# Fitting an Antibody to a Greasy, Charged Patch

The target is an integron cassette protein from bacteria. Integrons are genetic elements that capture and carry small mobile genes.

Target sequence: MKSKKNGKNTLKVEVQNISRHGFWLFVKDKEYFLTFKQFPWFKEAKVSEIQNVQLNHEHHINWPSLDIDLELEALEKPEKYPMFYK

The binder is an antibody Fv, a VH domain paired with a VL domain, each numbered sequentially along its own chain.

Starting VH and VL: VH: EVKLVESGGDLVKPGGSLKLSCAASGFTFSDYIMSWVRQTPDKRLEWVATINPDGDETYYPDSVKGRFTISRDNAKNTLYLQMSSLKSEDTAMYYCARNDESLGLAMEYWGQGTTVTVSS VL: DIELTQSPSSLTVTAGEKVTMSCKSSQSVKNSLYGQNALTWYQQKPGQPPKLLIYWASIRDSGVPDRFTGSGSGRDFTLTISSVQAEDLAVYYCQNSDVVPPTFGAGTKLELK

Here is the predicted structure of the unmutated complex.
């Protein structure tokens, strides 16, 4: 998972650049690329549903139209194997 | 083409030891979590062991902890399962499997299996 | 440990029929990190290893025909085969893919007349 800063974004969270492989997600001052391989539940979603995103409590990313909840931690340490650490 | 080939299964007496091997090809072995899963004669599936890509973190259910050791040799593209203090309930077909984080704890690819029989 | 109860234990049907089988979990398998139901289905044909069929409750693996549909949430999950084909003769297993240990159901055996 890769992040970038975006100095012109006025939203706390925003989806950018949806392609056939995934989309960019801006969260505060960082950008992350979410692939449909890693997050397959987005693959069949409509563009408007993916773009309808909100940030709760500075760490909980929610897509209300899709009923999807993602912890920001999932984007920040993707090379770890978090499922086996629990 | 992802390919996993297990070997080393045999008939062993209770209390004995056996080492299984799994030869991997068709992917970069050192990038992947690998697991052993067994299927007992009643066709039940049971997870047995998992090892991270570097080989320095291993995971086991209580049923085999202390008796089984998973290991890997990334230079040889080979996964191992060292079994000791074998019991009759360890009788099963043992499968080598590849995991991928994008699938949670699921077993993405499976080998054909190798049979271990523990009998007097 | 999460227990998975599959029902029925076996089914006998004719080709072309719709088949539904159940997997019920003793605890939620909604992953706390990804917020998705980490419930996996495998197909095991006679004499073969298990094959990944569906992951994250509803996502078909590559090459799996559209007639296979996974659904459900929380603790109750269903695998549906809309029109059974002769090659679908197999045992179908569900698996907790959320937390260690990744436990399996006992399987549902599909037989064809």
């Amino acid at each position: 998972m890769k992040s970038k800063k975006n100095g012109k974004n006025t939203l706390k969270v925003e989806v950018q650049n949806i392609s056939r492989h995934g989309f960019w997600l801006f969260v505060k001052d960082k950008e992350y690329f979410l692939t449909f391989k890693q997050f397959p539940w987005f693959k069949e979603a409509k563009v408007s549903e993916i773009q309808n995103v909100q940030l709760n409590h500075e760490h909980h990313i929610n897509w209300p139209s899709l009923d999807i909840d993602l912890e920001l931690e999932a984007l920040e340490k993707p090379e770890k194997y978090p499922m086996f650490y629990k | 083409e992802v390919k996993l080939v297990e070997s080393g299964g045999d008939l062993v007496k209770p209390g004995g030891s056996l080492k299984l091997s799994c030869a991997a090809s068709g992917f970069t072995f050192s990038d992947y979590i690998m697991s052993w899963v067994r299927q007992t004669p009643d066709k039940r599936l049971e997870w047995v062991a998992t090892i991270n890509p570097d080989g320095d973190e291993t995971y086991y259910p209580d049923s085999v902890k202390g008796r089984f050791t998973i290991s890997r040799d990334n230079a040889k593209n080979t996964l191992y399962l060292q079994m000791s203090s074998l019991k009759s309930e360890d009788t099963a077909m043992y499968y080598c499997a590849r995991n991928d984080e994008s699938l949670g704890l699921a077993m993405e690819y499976w080998g054909q299996g190798t049979t271990v029989t523990v009998s007097s | 440990d999460i227990e998975l109860t599959q029902s029925p234990s076996s089914l006998t049907v004719t080709a072309g029929e719709k088949v539904t089988m159940s997997c019920k979990s003793s605890q939620s398998v909604k992953n706390s990190l990804y917020g998705q139901n980490a419930l996996t289905w495998y197909q095991q044909k006679p004499g073969q290893p298990p094959k990944l069929l569906i992951y994250w409750a509803s996502i078909r693996d590559s090459g799996v025909p559209d007639r296979f549909t996974g659904s459900g949430s929380g603790r109750d999950f269903t695998l549906t085969i809309s029109s059974v084909q002769a090659e679908d003769l197999a045992v179908y297993y569900c698996q907790n893919s959320d937390v260690v240990p990744p436990t399996f159901g006992a399987g549902t055996k599909l037989e064809l007349k």

The site poses a mixed chemical problem. Target residues F39, W41, Y81 and F84 offer aromatic surface, with P40 and M83 adding more grease. Around them sit charges: D69, E71 and E73 are negative, K37 and K80 positive. A binder must cover the grease without stranding polar groups or setting like charges together.

In the starting design, VH lies mostly against Y81, M83 and F84, while VL covers W41 and the strand from D69 to E71. VL K30 also forms a salt bridge with D69.

Structures and outcomes alike are computer predictions, judged at the binding interface, and none has been measured. At each step, try guessing the outcome from the chemistry before reading on.

## Step 1: VH L105Y with VL G35R

VH L105, in CDR-H3, packs against target M83. VL G35, in CDR-L1, has no side chain, but its backbone hydrogen-bonds with the backbone of D69. The swaps bring in a larger aromatic ring and a long, positive side chain.

Together they are predicted to leave the binder's hold on the target much looser than the starting design's, so neither is kept. The modelled complex is too uncertain to show new contacts. One plausible reason is crowding, since arginine puts bulk where glycine had none.

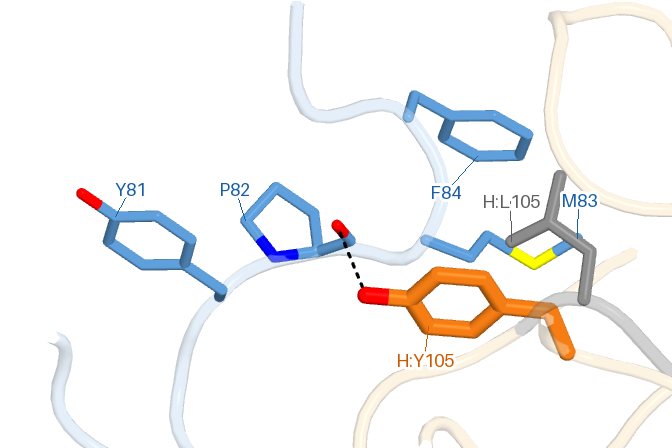
VH L105Y, with the old side chain in gray, the new one in orange and target residues Y81, P82, M83 and F84 in blue. In every panel, a dashed line is a polar contact in that particular model; a bond that most other predictions lack is treated as absent in the text.

## Step 2: VH E57I with VL Q36K

VH E57, in CDR-H2, has no steady contact with the target. VL Q36, in CDR-L1, lies against target W41. One swap trades charge for grease; the other puts a positive charge beside an aromatic ring.

Predicted binding outlook for the pair: likely negative. The starting design remains the running best. No reliable contacts can be read for either new residue. Lysine's charge may be costly to bury near W41, but the pair was tried together, so the blame can't be assigned.

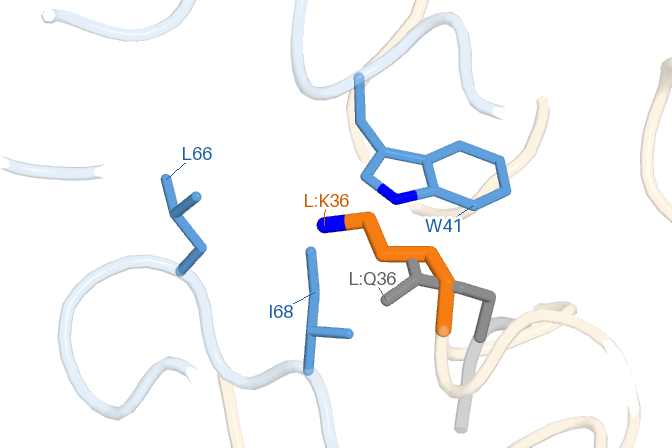
VL Q36K beside target residues W41, L66 and I68.

## Step 3: VH L105P with VL Y34L

VH L105 is back as the leucine on M83, and now becomes proline. VL Y34, in CDR-L1, touches F39, W41, L70 and A74, and becomes the smaller, non-aromatic leucine.

So here's the deal with this variant: it is predicted to bind the target far better, and both swaps carry forward. P105 touches Y81 and M83, while L34 keeps only W41. The pose also shifts. VH E101 gains a salt bridge with K37, S102 reaches P40 and L103 reaches F39, although VL G35 loses its backbone bond to D69. The new pairing of opposite charges probably helps, but the two swaps can't be credited separately.

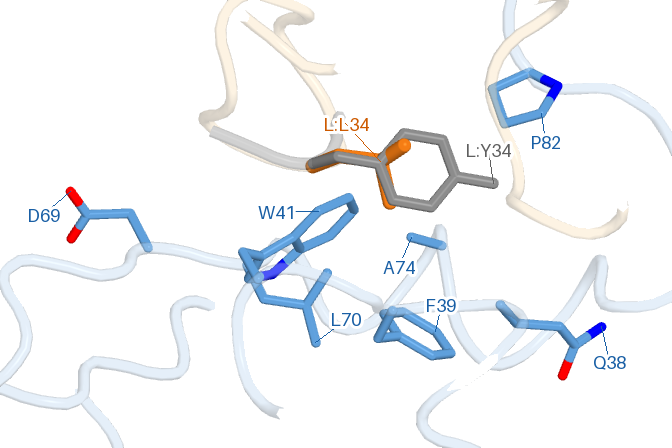
VL Y34L among target residues Q38, F39, W41, D69, L70, A74 and P82.

## Step 4: VH G104R with VL N31D, S32A and V99A

VH G104, in CDR-H3, has no steady target contact. In CDR-L1, VL N31 grazes K86 and S32 grazes E71 and K86. V99, in CDR-L3, packs against K86.

It is through these four swaps that the binder is modified, and its predicted affinity for the target rises. All four are kept. R104 now lies against Y81, and VL P102 moves from M83 to F84. D31 and A99 have no steady contact, and A32 only grazes E71. Arginine's long, positive side chain can sit well against an aromatic ring, which may explain part of the gain.

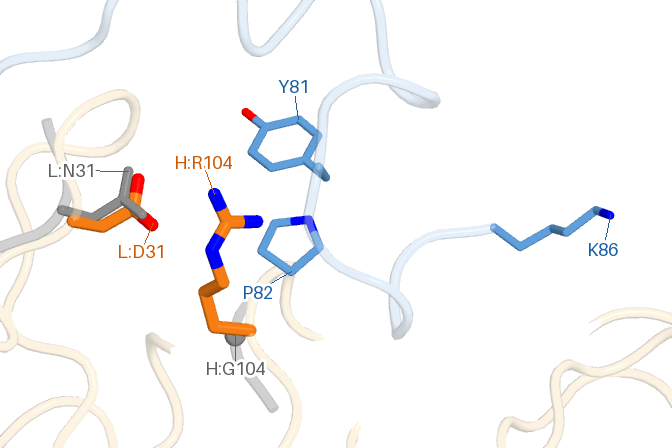
VH G104R and VL N31D near target residues Y81, P82 and K86.

## Step 5: VH I33S, S102G and R104F

I33, in CDR-H1, has no steady contact in the running best. In CDR-H3, S102 packs against P40 and R104 against Y81.

It is this trio that is being evaluated, and the resulting binder is predicted to be a much looser binder of the target than the running best. None is kept. S33 grazes M83 and F84, G102 grazes K37 and Q38, and F104 grazes F84. Two settled CDR-H3 contacts have become glancing ones, which likely accounts for some of the loss.

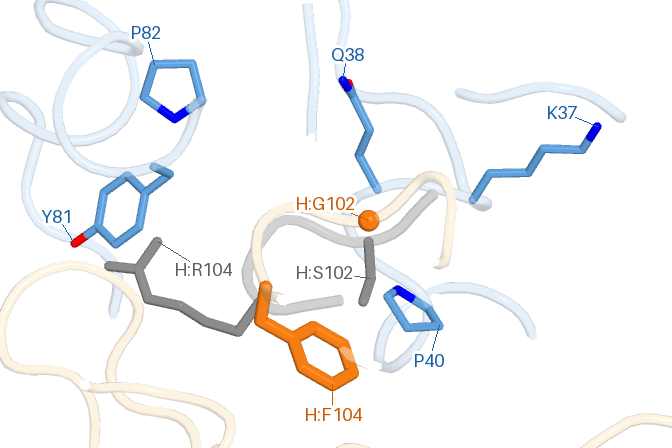
VH S102G and R104F near target residues K37, Q38, P40, Y81 and P82.

## Step 6: VH I33L and L103S with VL L33F and D98N

VH I33 and VL D98, in CDR-L3, have no steady contacts. VH L103, in CDR-H3, packs on Q38, F39 and Y81. VL L33, in CDR-L1, packs on E71, E73, A74 and Y81, and its backbone bonds with that of E71.

The four swaps are predicted to leave the binder's hold much looser than before, and the running best stands. The model gives no dependable view of the new contacts. Small, polar serine is probably a poor replacement for leucine between F39 and Y81.

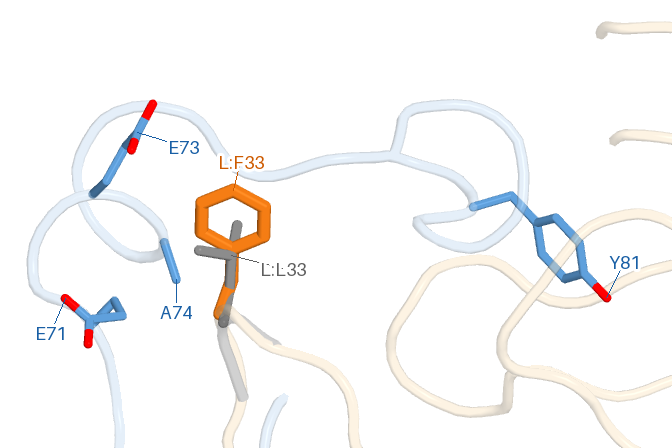
VL L33F near target residues E71, E73, A74 and Y81.

## Step 7: VH Y59W and L103T with VL W56L

VH Y59, in CDR-H2, only grazes M83. L103 holds the greasy contacts just described, and VL W56, in CDR-L2, covers P40 and W41.

Predicted binding outlook: strongly negative. All three swaps are dropped. The new contacts can't be read with confidence. Threonine is more polar than leucine, and leucine is smaller than tryptophan, so both changes may weaken greasy contacts.

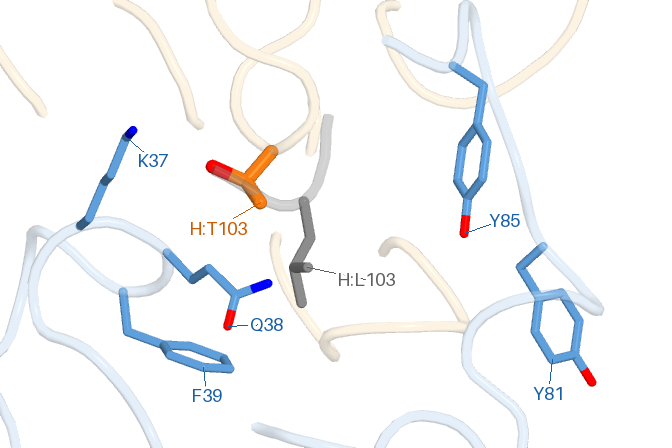
VH L103T near target residues K37, Q38, F39, Y81 and Y85.

## Step 8: VH D54E, D56E and S102H with VL L34V

VH D54 and D56, in CDR-H2, make no steady contact. S102 rests on P40, and VL L34 packs on W41 and Y81.

So how does this variant do? It is predicted to bind the target far worse, and the running best is unchanged. Both glutamates remain without steady contact. H102 packs on P78 instead of P40, and V34 touches W41 and L70. VH I33 gains Y81, but VL I59 loses W41. The larger histidine may not fit where serine did, though the contacts don't fully explain so large a drop.

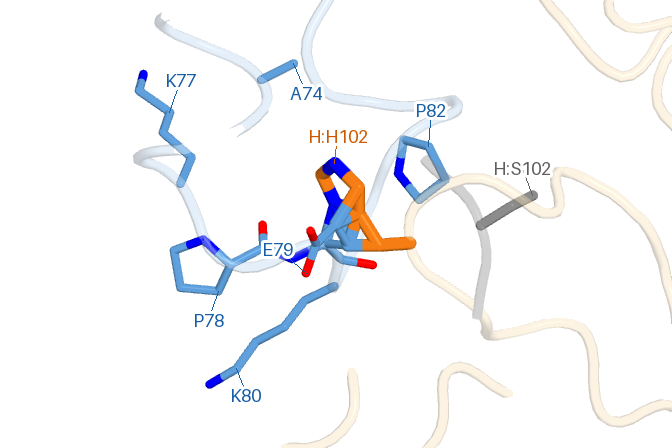
VH S102H near target residues A74, K77, P78, E79, K80 and P82, with the old binder laid onto the new pose.

## Step 9: VL L34Y with G35H

L34 packs on W41 and Y81; G35 merely grazes D69. The first swap restores the starting tyrosine, and the second adds a ring.

It is through these two swaps that the binder is modified, and its predicted affinity falls. Neither is kept. Locally, contacts multiply: Y34 regains F39, W41, L70 and A74, while H35 packs on D69, L70 and E71 and hydrogen-bonds to E71. But the pose shifts, and VH E101 loses its salt bridge with K37. Losing that charge pairing probably outweighs the new contacts.

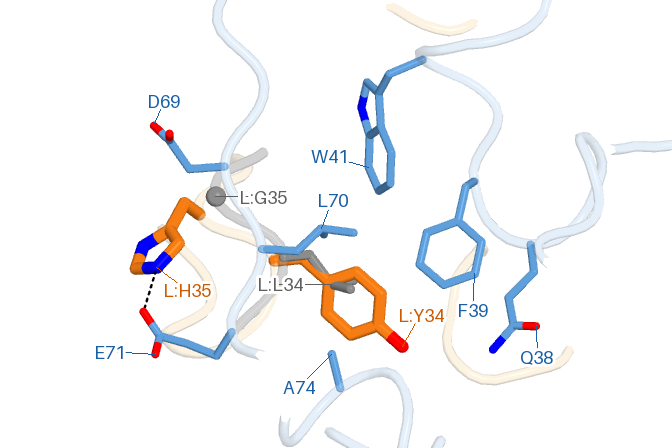
VL L34Y and G35H among target residues Q38, F39, W41, D69, L70, E71 and A74.

## Step 10: VH N52D, Y59D, R104D and P105Y

N52, in CDR-H2, and P105 have no steady contact at this stage. Y59 grazes M83, and R104 packs on Y81.

It is this foursome that is being evaluated, and the result is predicted to be a far looser binder than the running best. All four are discarded. D52 grazes F84, D59 has no steady contact, D104 brushes K80 to M83, and Y105 grazes M83. T50 loses F84, and L103 loses Q38 and F39. Three added negative charges likely suit this greasy face poorly.

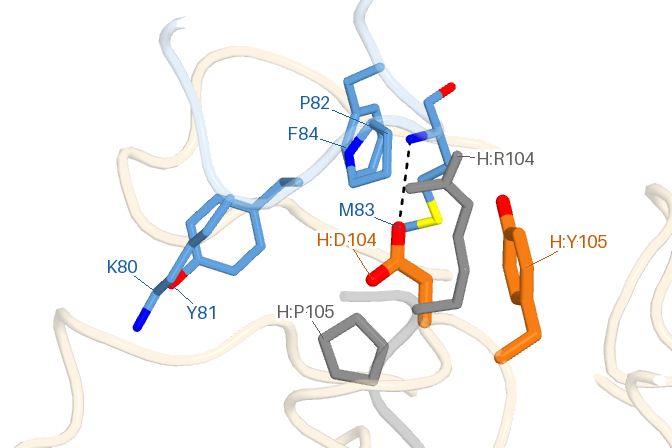
VH R104D and P105Y near target residues K80, Y81, P82, M83 and F84.

## Step 11: VH T50I with VL W56V

VH T50, in CDR-H2, packs on F84. VL W56 packs on P40 and W41.

The two swaps are predicted to leave the binder's hold much looser than the running best's, which stays in place. The modelled interface is too unsure to interpret. Valine is far smaller than tryptophan and may leave P40 and W41 poorly covered.

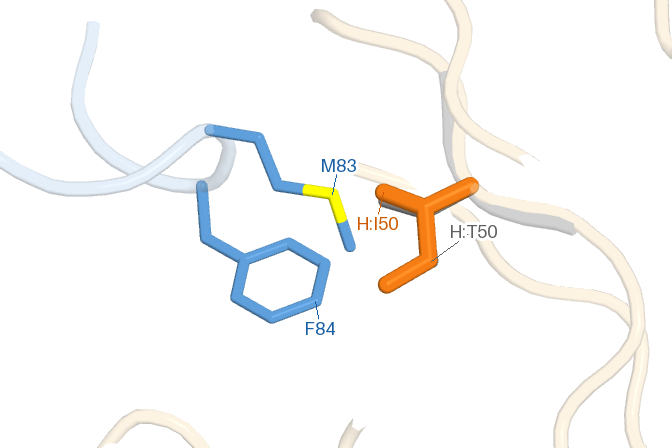
VH T50I near target residues M83 and F84, with the variant laid onto the running best's pose.

## Step 12: VH T50I with R104F

T50I returns with a different partner. T50 still packs on F84, and R104 on Y81.

Predicted binding outlook: again strongly negative. Neither swap is kept. I50 has no steady contact, F104 packs on M83 rather than Y81, and VL P102 loses F84. Extra grease at these two positions doesn't make up for the contacts lost.

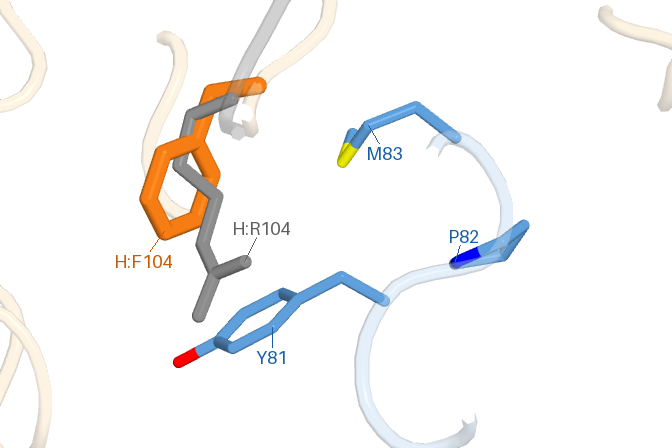
VH R104F near target residues Y81, P82 and M83.

## Step 13: VH Y59V and R104Y with VL L33K and W56I

Y59 grazes M83, and R104 packs on Y81. VL L33 covers E71, E73, A74 and Y81, while W56 covers P40 and W41.

So here's the deal: the variant is predicted to bind far worse, and the running best stays. V59 gains F84, Y104 moves to W41, and I56 still touches P40 and W41. K33 keeps its backbone bond with E71 and adds a salt bridge with E73, but its greasy packing is gone. VL L34 also loses W41. A single new salt bridge probably can't repay those losses.

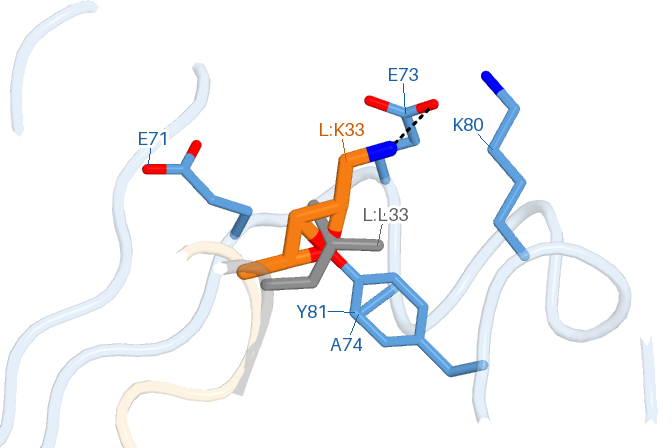
VL L33K near target residues E71, E73, A74, K80 and Y81.

## Step 14: VH Y59N with VL V29L and D98L

Y59 grazes M83. VL V29, in CDR-L1, and D98, in CDR-L3, have no steady contact.

It is through these three swaps that the binder is modified, and its predicted affinity rises. All three carry forward. None of the new residues makes a steady target contact, and VL P102 even loses F84. The contacts don't explain this gain.

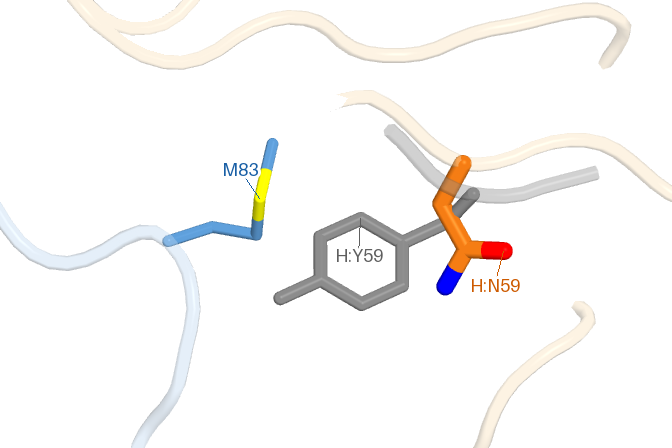
VH Y59N near target residue M83.

## Step 15: VH I51F with VL I59W

VH I51, in CDR-H2, grazes M83. VL I59, in CDR-L2, packs on P40 and W41. Both become larger and aromatic.

It is this pair that is being evaluated, and the result is predicted to be a much looser binder than the running best. Neither is kept. No trustworthy contacts emerge, though the added bulk may not fit.

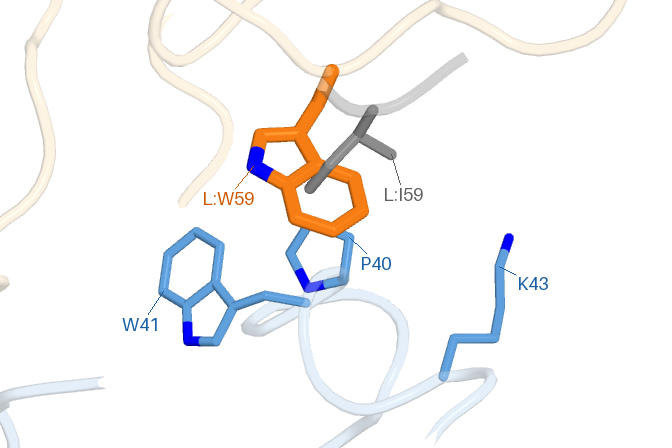
VL I59W near target residues P40, W41 and K43.

## Step 16: VH L103S with VL G35Y

L103 now packs on Q38, F39, Y81 and F84, and its backbone bonds with that of Q38. VL G35 grazes D69.

The swaps are predicted to leave the hold looser than the running best's, and both are dropped. S103 only grazes K80 and P82. Y35 packs on H60, D69, L70 and E71 and hydrogen-bonds to E71, but R104 and VL D31 both lose Y81. Serine's small, polar side chain likely can't replace leucine's greasy cover.

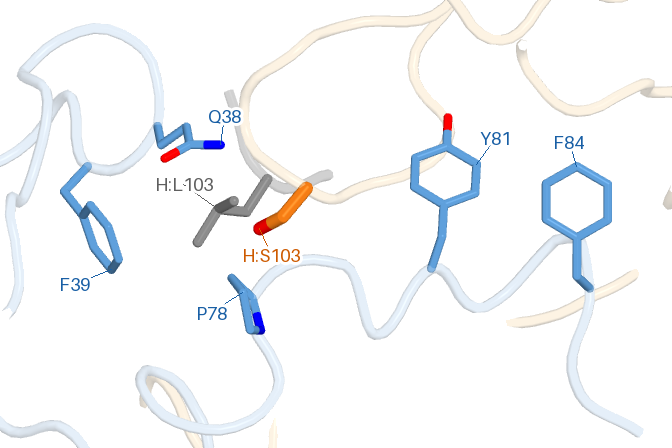
VH L103S near target residues Q38, F39, P78, Y81 and F84.

## Step 17: VH E57I and L103F with VL L33K

VH E57 now packs on M83. L103 holds the contacts just listed, and VL L33 packs on E71, E73, A74 and K80.

Predicted binding outlook: strongly negative, so the running best is unchanged. I57 keeps M83. F103 gains P78 but loses F84 and the backbone bond with Q38. K33 regains the salt bridge with E73 but loses A74 and K80, and D31 loses Y81. Keeping the grease isn't enough if the loop's other contacts go.

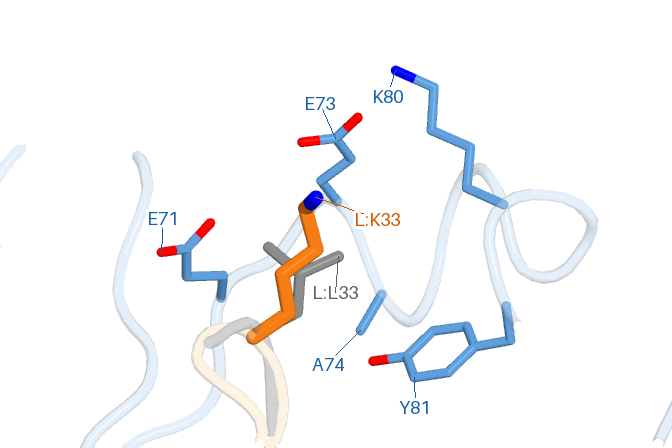
VL L33K near target residues E71, E73, A74, K80 and Y81.

## The overall best

The overall best is the design from step 14, predicted to bind far better than the start. It carries VH Y59N, G104R and L105P, and VL V29L, N31D, S32A, Y34L, D98L and V99A.

Final VH and VL: VH: EVKLVESGGDLVKPGGSLKLSCAASGFTFSDYIMSWVRQTPDKRLEWVATINPDGDETNYPDSVKGRFTISRDNAKNTLYLQMSSLKSEDTAMYYCARNDESLRPAMEYWGQGTTVTVSS VL: DIELTQSPSSLTVTAGEKVTMSCKSSQSLKDALLGQNALTWYQQKPGQPPKLLIYWASIRDSGVPDRFTGSGSGRDFTLTISSVQAEDLAVYYCQNSLAVPPTFGAGTKLELK

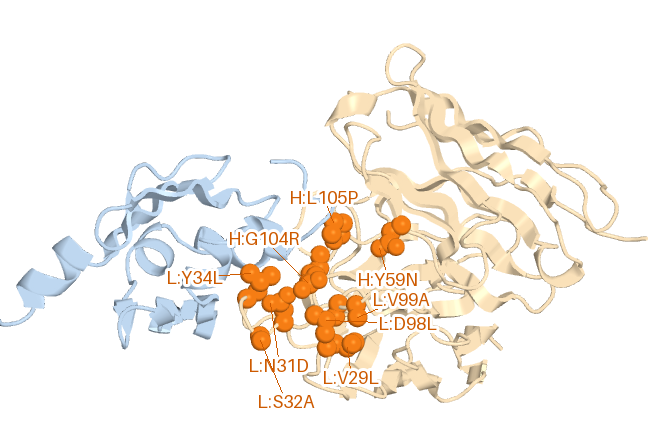
The whole final complex, with the target pale blue, the binder pale orange and the side chains that differ from the start as orange spheres.

## What this target wants from a binder

The predictions favor a CDR-H3 that mixes charge and grease. E101 pairs with K37, S102 sits by Q38 and P40, L103 fills the space among F39, Y81 and F84, R104 lies on Y81, and P105 meets F84. At 103, serine, threonine and phenylalanine all appear in losing sets. At 104, so do phenylalanine, tyrosine and aspartate.

On VL, they favor leucine at 33 and 34, an uncharged residue at 36, and W56 with I59 over P40 and W41. Lysine at 33 loses twice despite its salt bridge with E73. Glycine at 35 is best left alone, since arginine, histidine and tyrosine all sit in losing sets. On VH, T50 also looks worth keeping.

Avoid polar replacements in the greasy core, and bulk where a small residue already fits. Don't judge a swap by its local contacts alone. Nearly every swap was tested in company, so these are leanings for single positions, not proofs.